The starting design was an antibody Fv set against the ubiquitin-like protein NEDD8.

Target sequence: MLIKVKTLTGKEIEIDIEPTDKVERIKERVEEKEGIPPQQQRLIYSGKQMNDEKTAVDYKIMGGSVLHLVLALRGGLRQ

Starting design: VH: QVQLVQSGAEVKKPGASVKVSCKAFGYTFTSSTMHWVRQAPGQGLEWVGWIVPKFDITNYAQKFQGRVTMTRDTSISTAYMELSRLRSDDTAVYYCARANQFPVSLGIWGQGTMVTVSS VL: DIQMTQSPSSVSASVGDRVTIACRASESIRNFLNWYQQRPGKAPQLLIYAASSLQSGVPSRFSGSGSGTDFTLTINSLQPEDFATYYCQQAFIEPFTFGGGTKLEIK

Structure prediction before any mutation:
Amino acid sequence: MLIKVKTLTGKEIEIDIEPTDKVERIKERVEEKEGIPPQQQRLIYSGKQMNDEKTAVDYKIMGGSVLHLVLALRGGLRQ
Amino acid sequence: QVQLVQSGAEVKKPGASVKVSCKAFGYTFTSSTMHWVRQAPGQGLEWVGWIVPKFDITNYAQKFQGRVTMTRDTSISTAYMELSRLRSDDTAVYYCARANQFPVSLGIWGQGTMVTVSS
Amino acid sequence: DIQMTQSPSSVSASVGDRVTIACRASESIRNFLNWYQQRPGKAPQLLIYAASSLQSGVPSRFSGSGSGTDFTLTINSLQPEDFATYYCQQAFIEPFTFGGGTKLEIK
């Protein structure tokens, strides 16, 4: 399914994902298109930061959904 | 022109709290992230944390977790950093800085706010 | 946390000299390394981002190199305004840690 990833400046990135894809995998697809390491990506859907271990279906993401990308590195390498 | 204007110097006693403001001019406040960096007298730079004004999302260095709160008021393009349970080693200049989007870098800095913690 | 080690902690040089400042990361940060200049009593200013990209308005006598863990800032033909403290910062993984700084003093 095709979804949109939108940056703070309004740039839109279209990616193709499966409902069973983890958020971590979604970040990898963003890297393939934009060169942004997954470690620097924070994805936001419905005003909440998305967890890498959850799937697109866990967040009820469908074709045409818009995710927001904030370019920030994850803290918490210790977990 | 793009600039960040911070609140004035503060003198506090140990155990108190301080709230520093950072008002943004000349750009869309919600189109970037705001970082906070401090510098003790004669010392180097120390990253405190950051806020995403659009979504009110924060991340703090572990050292400050539980003592720092970063907030914003998007209606007046202003970011805030509050540090509680102040100690003498919190004496520093506190800077706000707007990050460039990618690669992340701190391109615009406020003038700094001196916070002095003394008995 | 990624530790950033700068060397030397200070350097004395004359106007016209070429100076190099080293920065080492405790683990690979790829090319996500920034350099800042701080003049006495002033806020820091961004010089270089992504290890080697020169920020707009920065003189071409400043250059950066390196990747992975080892990085260098080079200043060719020092000018009087270049006597300042220089900081590296990793921008790969939060917290975005800074090096301890290198103070560049006039000889």
């Amino acid at each position: 399914m095709l979804i949109k990833v939108k940056t703070l400046t309004g740039k839109e990135i279209e990616i193709d994902i499966e409902p069973t894809d983890k958020v971590e995998r979604i970040k990898e697809r963003v890297e393939e298109k934009e060169g942004i390491p997954p470690q620097q990506q924070r994805l936001i859907y419905s005003g909440k930061q998305m967890n890498d271990e959850k799937t697109a279906v866990d967040y009820k993401i469908m074709g045409g959904s818009v995710l927001h990308l904030v370019l920030a590195l994850r803290g918490g390498l210790r977990q | 022109q793009v600039q960040l204007v911070q609140s004035g110097a503060e003198v506090k006693k140990p155990g108190a709290s301080v709230k520093v403001s950072c008002k943004a001019f000349g750009y869309t406040f919600t189109s970037s992230t705001m970082h906070w960096v401090r510098q003790a007298p004669g010392q180097g730079l120390e990253w405190v944390g950051w806020i995403v004004p659009k979504f009110d999302i924060t991340n703090y260095a572990q050292k400050f977790q539980g003592r720092v709160t970063m907030t914003r008021d998007t209606s007046i393009s202003t970011a805030y950093m509050e540090l509680s349970r102040l100690r003498s080693d919190d004496t520093a200049v506190y800077y706000c800085a707007r990050a460039n989007q990618f690669p992340v870098s701190l391109g615009i800095w406020g003038q700094g706010t001196m916070v002095t913690v003394s008995s | 946390d990624i530790q950033m080690t700068q060397s030397p902690s200070s350097v004395s040089a004359s106007v016209g000299d070429r100076v190099t400042i080293a920065c080492r990361a405790s683990e690979s940060i790829r090319n996500f390394l920034n350099w800042y200049q701080q003049r006495p009593g002033k806020a820091p200013q961004l010089l270089i981002y992504a290890a080697s990209s020169l920020q707009s308005g920065v003189p071409s006598r400043f250059s950066g190199s390196g990747s992975g863990t080892d990085f260098t800032l080079t200043i060719n033909s020092l000018q009087p305004e270049d006597f300042a403290t220089y900081y590296c910062q990793q921008a790969f993984i939060e917290p975005f840690t800074f090096g301890g700084g290198t103070k560049l003093e006039i000889k």

Numbering runs sequentially along each chain, not by an antibody scheme, and binder residues are marked heavy or light. All structures and binding effects here were predicted, and none was measured.

Heavy Trp50, Val52, Lys54, Phe55 and Ile57 of CDR-H2 covered the hydrophobic patch around target Leu8, Ile44 and Val70. In CDR-H3, heavy Gln101 lay against target Leu8, and heavy Phe102 against target Gly35, Ile36, Pro37 and Leu71. Light Arg30 formed a salt bridge with target Glu31, the backbone of light Ala91 hydrogen-bonded to target Gln40, and light Glu94 met the target's C-terminal tail.

Each variant was made from the incumbent, the best design up to that point.

## Variant 1: heavy S32G and Q101R

Heavy Ser32 grazed target Leu8, and heavy Gln101 rested against the same residue. Introducing S32G and Q101R gave a decline in predicted binding, so the starting design stayed the incumbent.

No reliable pose emerged. Glycine may have loosened CDR-H1, or arginine may have fitted poorly beside the target's Leu8 loop, but the two effects could not be separated.

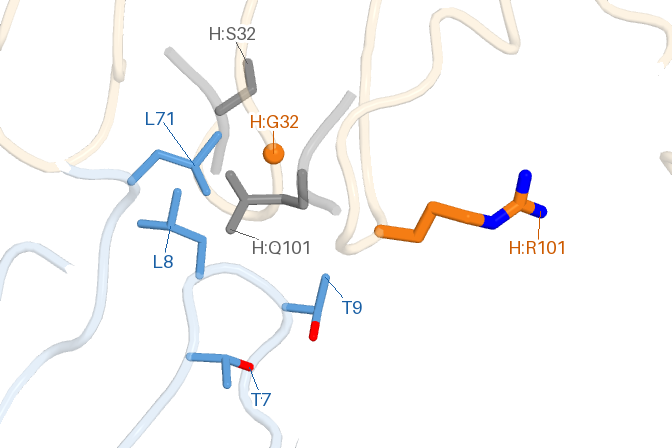
Heavy Q101R and S32G beside target Thr7, Leu8, Thr9 and Leu71, with old side chains in gray, new ones in orange and target residues in blue. Only one of the repeated predictions is pictured each time, with dashes for its possible hydrogen bonds; only those that persist from model to model count as bonds in the text.

## Variant 2: heavy F102L and light A91K

Heavy F102L replaced the ring lying on target Gly35, Ile36, Pro37 and Leu71, while light A91K lengthened a residue whose backbone bonded to target Gln40. The pair worsened modelled binding and was dropped.

The Fv could not be placed with confidence. Leucine may have covered less of the surface than the flat ring had, and lysine may have crowded the region around target Gln40.

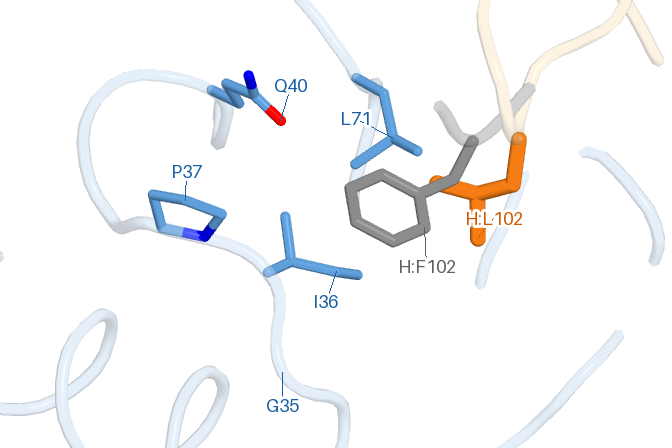
Heavy F102L among target Gly35, Ile36, Pro37, Gln40 and Leu71.

## Variant 3: light E94D

Light Glu94 in CDR-L3 leaned on target Leu73 and Arg74. After E94D, the binder was predicted to hold the target more tightly than the starting design did, and this variant became the incumbent.

Light Asp94 kept both contacts and added a hydrogen bond to the backbone of target Arg74. Aspartate carries the same charge on a side chain one methylene shorter, which probably set the carboxylate at a better distance from the tail's main chain.

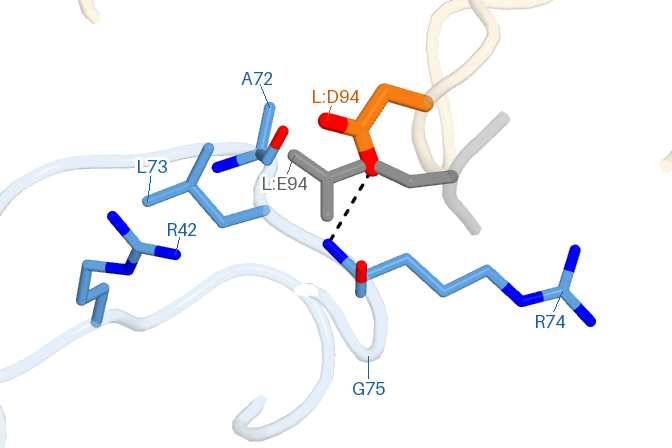
Light E94D near target Arg42 and the stretch from Ala72 to Gly75.

## Variant 4: heavy I57W and Q101Y

Heavy Ile57 touched target Arg42 and Ile44, and heavy Gln101 touched target Leu8. Swapped into the incumbent, I57W and Q101Y severely impaired computed binding, and neither was kept.

There was no dependable pose to inspect. Both changes put large aromatic groups where the surfaces already met, so crowding at either site was a plausible cause.

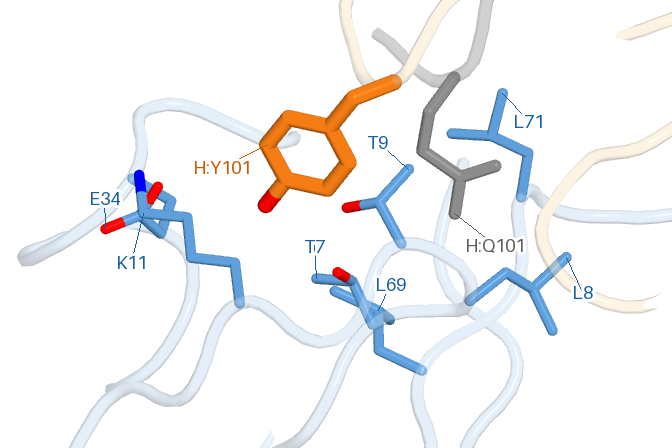
Heavy Q101Y with target Thr7, Leu8, Thr9, Lys11, Glu34, Leu69 and Leu71.

## Variant 5: heavy S32V and F102V

Heavy Ser32 only brushed target Leu8, whereas heavy Phe102 spanned target Gly35 to Pro37 and Leu71. Introducing S32V and F102V brought a steep decline in predicted binding, and the incumbent stood.

The modelled complex was too uncertain to read. A short, branched valine probably could not bridge the surface that the ring had covered, although the CDR-H1 change may also have cost something.

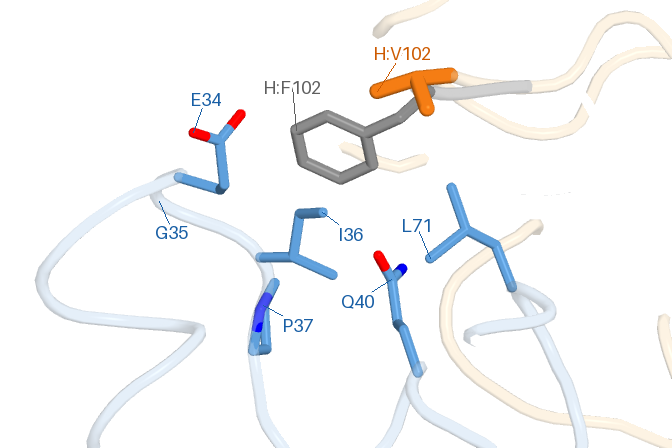
Heavy F102V beside target Glu34 to Pro37, Gln40 and Leu71.

## Variant 6: heavy Q101N and light I93D

Heavy Q101N shortened the amide side chain on target Leu8, and light I93D put an acid in place of an isoleucine lying against target Leu73 and Arg74. Together they left expected binding about where it was, and the incumbent was retained.

Heavy Asn101 made only glancing contact with target Thr7, Thr9 and Leu71, as did light Asp93 with target Gln39 and Leu73. The pose shifted: heavy Trp50 traded target Leu71 for Arg42, and light Phe96 reached target Leu73. These new contacts may have offset the looser fit at the changed positions.

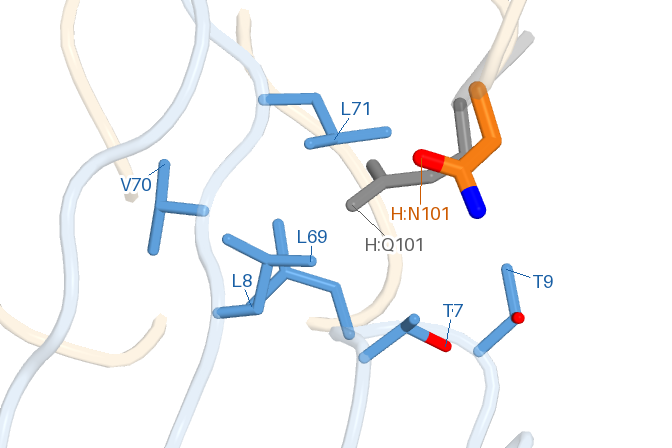
Heavy Q101N with target Thr7 to Thr9 and Leu69 to Leu71.

## Variant 7: heavy W50F and light R30M

In the incumbent, heavy Trp50 lay along target Leu71, Ala72 and Leu73, while light Arg30 just reached target Glu31 and Pro37. After W50F and R30M, the binder's predicted hold was looser, and the changes were discarded.

No trustworthy pose was found. The smaller ring may have covered less of the base of the tail, and methionine would have given up any charge attraction to target Glu31.

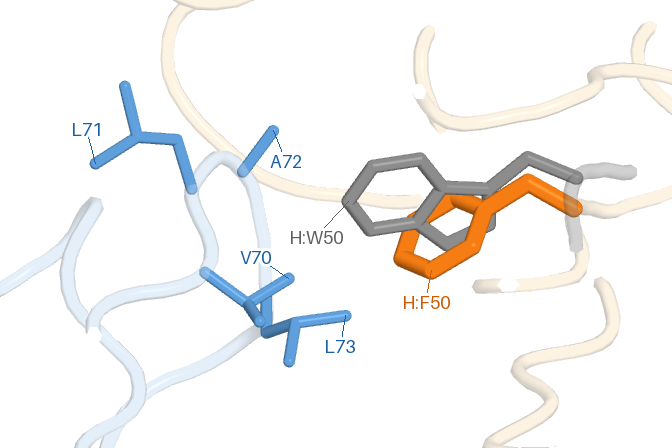
Heavy W50F alongside target Val70, Leu71, Ala72 and Leu73.

## Variant 8: heavy V52I and light F96Y

Heavy Val52 sat on target Leu8 and Val70, and light Phe96 on target Ala72. Placed in the incumbent, V52I and F96Y greatly impaired modelled binding and were not carried forward.

The prediction did not settle on a clear pose. The additions were only a methyl group and a hydroxyl, which suggested that at least one site had little spare room, or that the hydroxyl was buried without a partner.

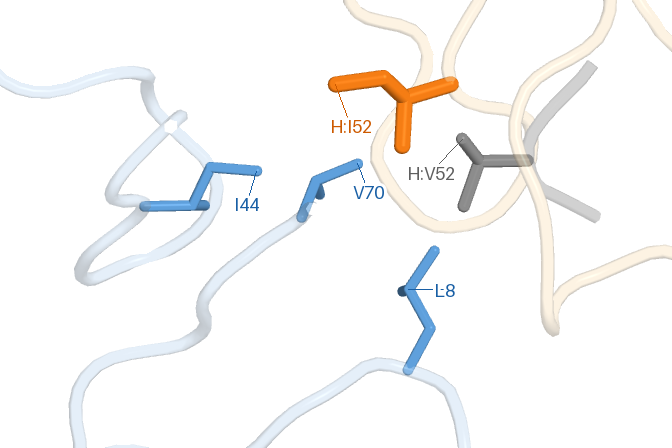
Heavy V52I with target Leu8, Ile44 and Val70.

## Variant 9: heavy T33I and Q101E

Heavy Thr33 skimmed target Leu8, which heavy Gln101 contacted more fully. Introducing T33I and Q101E produced an improvement in predicted binding, and both joined light E94D in the incumbent.

Heavy Ile33 settled against target Val70 and Ala72. Heavy Glu101 hydrogen-bonded to target Thr7 and Thr9 and to the backbone of Leu8 and Thr9, and also touched target Leu71. A carboxylate is a strong acceptor for hydroxyls and backbone amides, so it probably suited this loop, though neither change was tested alone. Elsewhere, light Asp94 gained a bond to the backbone of target Gly75 and light Phe96 met target Leu73, while heavy Trp50 left target Leu71 and light Phe32 left target Gln40.

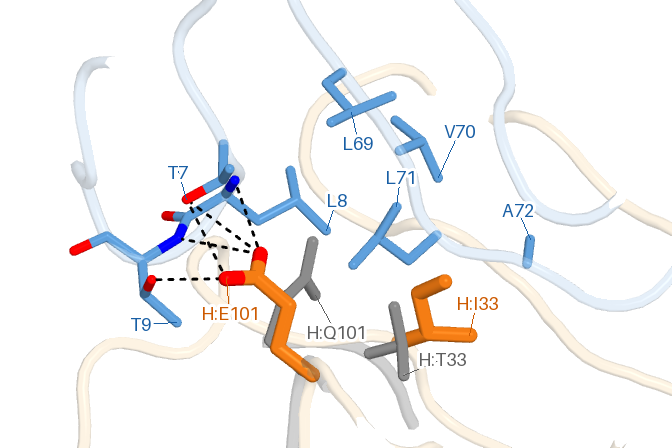
Heavy Q101E and T33I with target Thr7 to Thr9 and Leu69 to Ala72.

## Variant 10: heavy I33M and F102A

Heavy I33M altered the residue on target Val70 and Ala72, and heavy F102A removed the ring from target Gly35 to Pro37 and Leu71. This combination worsened computed binding and was set aside.

Heavy Met33 kept the isoleucine's contacts, but heavy Ala102 retained only a faint touch on target Leu71, and light Phe96 lost target Leu73. The missing ring was the likelier cause, in line with the leucine and valine variants at that position.

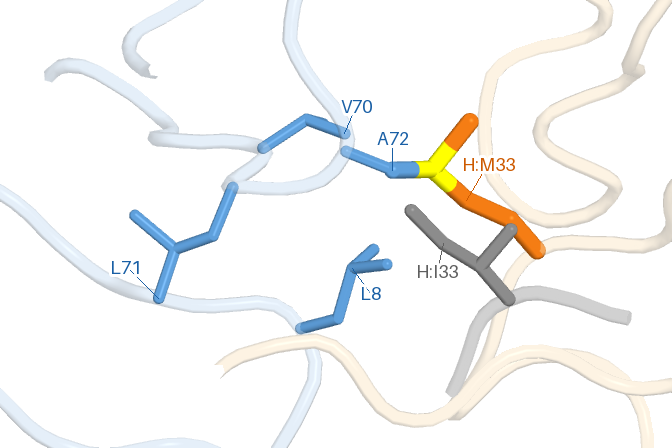
Heavy I33M near target Leu8, Val70, Leu71 and Ala72.

## Variant 11: heavy N100V and light D94E

Heavy Asn100 had no lasting contact with the target. Light Asp94 lay along target Leu73 to Gly75 and bonded to the backbone of Arg74 and Gly75. After N100V and D94E, the binder was predicted to hold on far more loosely than the incumbent, which stayed.

Light Glu94 still touched target Leu73 and formed a salt bridge with target Arg42, but gave up the bonds to the tail. Heavy Val100 stayed clear of the target, yet neighbouring heavy Glu101 lost its bonds to the backbone of target Leu8 and Thr9, hinting that the asparagine had helped shape CDR-H3. Heavy Phe55 also lost target Leu8, while light Phe32 regained target Gln40.

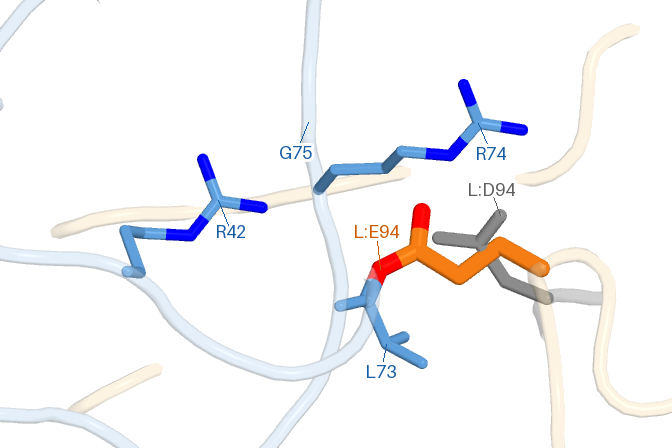
Light D94E with target Arg42, Leu73, Arg74 and Gly75.

## Variant 12: heavy E101N and light P95T

Heavy Glu101 hydrogen-bonded to the target's Thr7 to Thr9 loop, and light Pro95 scarcely reached target Arg74. Swapped into the incumbent, E101N and P95T sharply impaired predicted binding and were rejected.

Heavy Asn101 merely grazed target Thr9 and Leu71. Light Thr95 made a main-chain hydrogen bond with target Arg74 and touched Gly75, but light Asp94 lost target Leu73 and its bond to Gly75. Asparagine had seemed tolerable in variant 6, probably because the glutamine it replaced there had no hydrogen-bond network to lose.

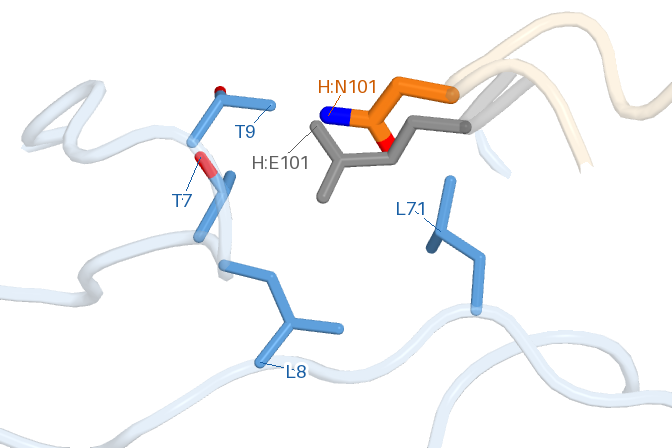
Heavy E101N beside target Thr7, Leu8, Thr9 and Leu71.

## Variant 13: heavy W50L and E101I

Heavy Trp50 contacted target Arg42, Ala72 and Leu73 and bonded to the Leu73 backbone, while heavy Glu101 held the target's Thr7 to Thr9 loop. Introducing W50L and E101I led to a decline in modelled binding, leaving the incumbent in place.

Heavy Leu50 kept target Ala72 and Leu73, and heavy Ile101 lay on target Leu8 and Leu71, but neither side chain could hydrogen-bond. Light Phe96 moved from target Leu73 to Ala72, which heavy Ile33 no longer reached. Nonpolar contact apparently did not make up for the lost bonds.

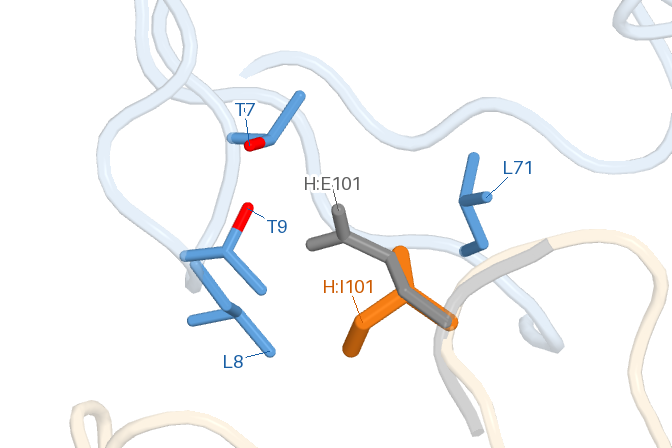
Heavy E101I with target Thr7, Leu8, Thr9 and Leu71.

## Variant 14: heavy S32W and light P95S

Heavy S32W and light P95S altered residues at the rim of the interface, in marginal contact with target Leu8 and Arg74 respectively. The pair greatly improved predicted binding, and the variant became the incumbent.

Heavy Trp32 rested on target Thr9, and light Ser95 brushed target Leu73, Gly75 and Gly76. Heavy Ile33 lost target Ala72, and light Asp94 no longer nestled against target Leu73 and Arg74, although it had polar bonds to the latter. The indole may have extended the covered surface, and removing proline may have let CDR-L3 adjust, but the contacts alone did not explain so large a gain.

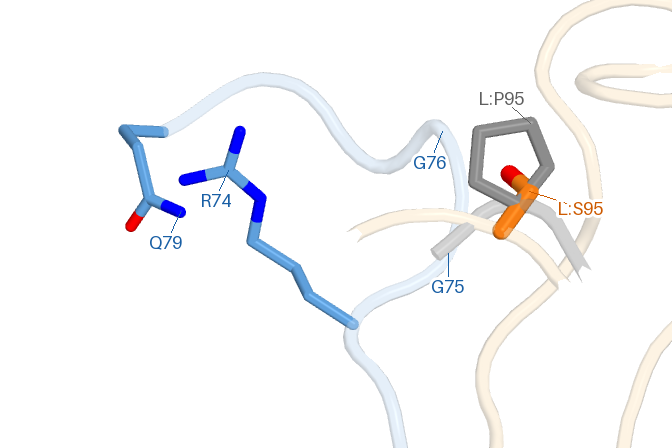
Light P95S near target Arg74, Gly75, Gly76 and Gln79.

## Variant 15: light S95P

Light S95P restored proline where serine had brushed target Leu73, Gly75 and Gly76. After this single change, the binder was expected to hold on more loosely than the incumbent, so serine stayed.

Light Pro95 made no stable target contact. Heavy Ile33 and light Asp94 recovered their earlier packing, but heavy Trp47 lost target Gly75, light Ile93 lost target Gln39, and the salt bridge from light Arg30 to target Glu31 broke. Serine therefore contributed in its own right, probably through the positioning of other residues.

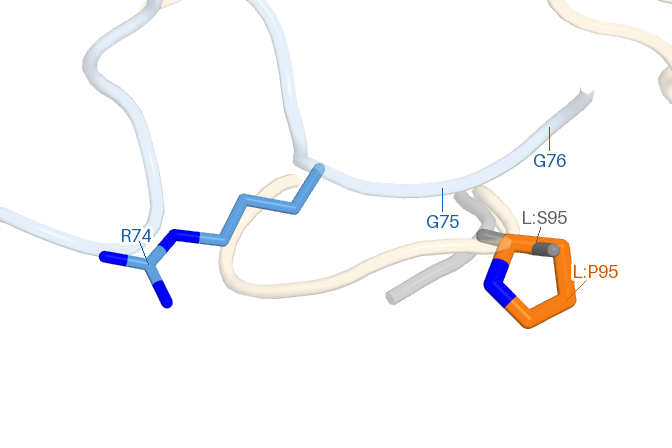
Light S95P with target Arg74, Gly75 and Gly76.

## Variant 16: heavy N100P and light D94E

Heavy Asn100 still made no consistent target contact, while light Asp94 held target Arg74 by a salt bridge and a main-chain hydrogen bond. Put into the incumbent, N100P and D94E strongly impaired computed binding, and both were dropped.

No credible pose resulted. Proline may have distorted CDR-H3, and glutamate at light position 94 had already compared poorly with aspartate in variant 3.

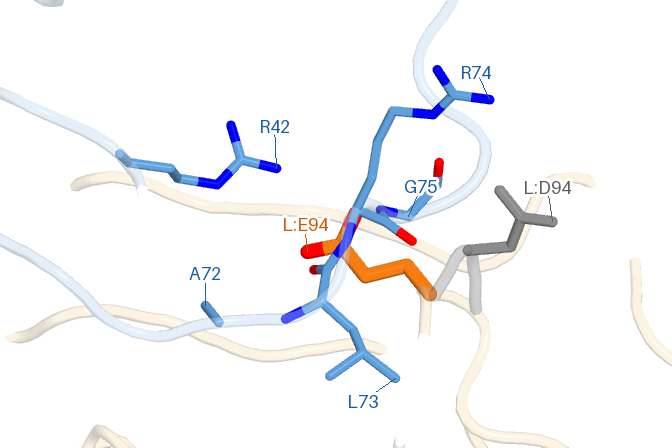
Light D94E, laid onto the incumbent's pose, with target Arg42 and Ala72 to Gly75.

## The best design

Variant 14 was the best overall, with predicted binding far better than that of the start. It carried heavy S32W, T33I and Q101E together with light E94D and P95S, and its interface was modelled with confidence.

Final design: VH: QVQLVQSGAEVKKPGASVKVSCKAFGYTFTSWIMHWVRQAPGQGLEWVGWIVPKFDITNYAQKFQGRVTMTRDTSISTAYMELSRLRSDDTAVYYCARANEFPVSLGIWGQGTMVTVSS VL: DIQMTQSPSSVSASVGDRVTIACRASESIRNFLNWYQQRPGKAPQLLIYAASSLQSGVPSRFSGSGSGTDFTLTINSLQPEDFATYYCQQAFIDSFTFGGGTKLEIK

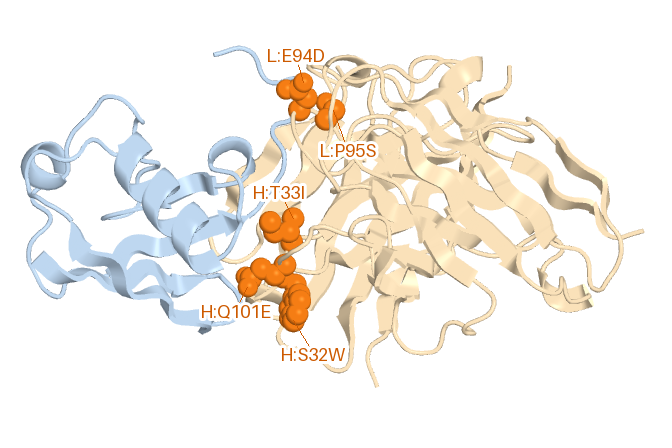
The whole final complex, with the target in pale blue, the binder in pale orange and side chains that differ from the start as orange spheres.

## What NEDD8 wanted from a binder

The predictions favored close-fitting nonpolar cover on target Leu8, Ile44 and Val70, supplied by heavy Ile33, Val52, Phe55 and Ile57. They also favored large aromatics at two sites: heavy Trp50 at the base of the tail, and heavy Phe102 across target Gly35 to Pro37 and Leu71. The target's Thr7 to Thr9 loop was best served by hydrogen bonds to heavy Glu101, with heavy Trp32 alongside, and the tail by a short acid at light 94 followed by serine. Light Arg30 paired with target Glu31, and the backbone of light Ala91 and Phe92 held target Gln40.

The predictions went against variants that shrank heavy Trp50 or Phe102, enlarged heavy Val52, heavy Ile57 or light Phe96, or removed the carboxylate of heavy Glu101. The same held for those that put a long basic residue at heavy 101 or light 91, or replaced heavy Asn100 despite its lack of target contact. Only the preferences for aspartate over glutamate at light 94 and serine over proline at light 95 were isolated by single changes; the other substitutions were judged in pairs.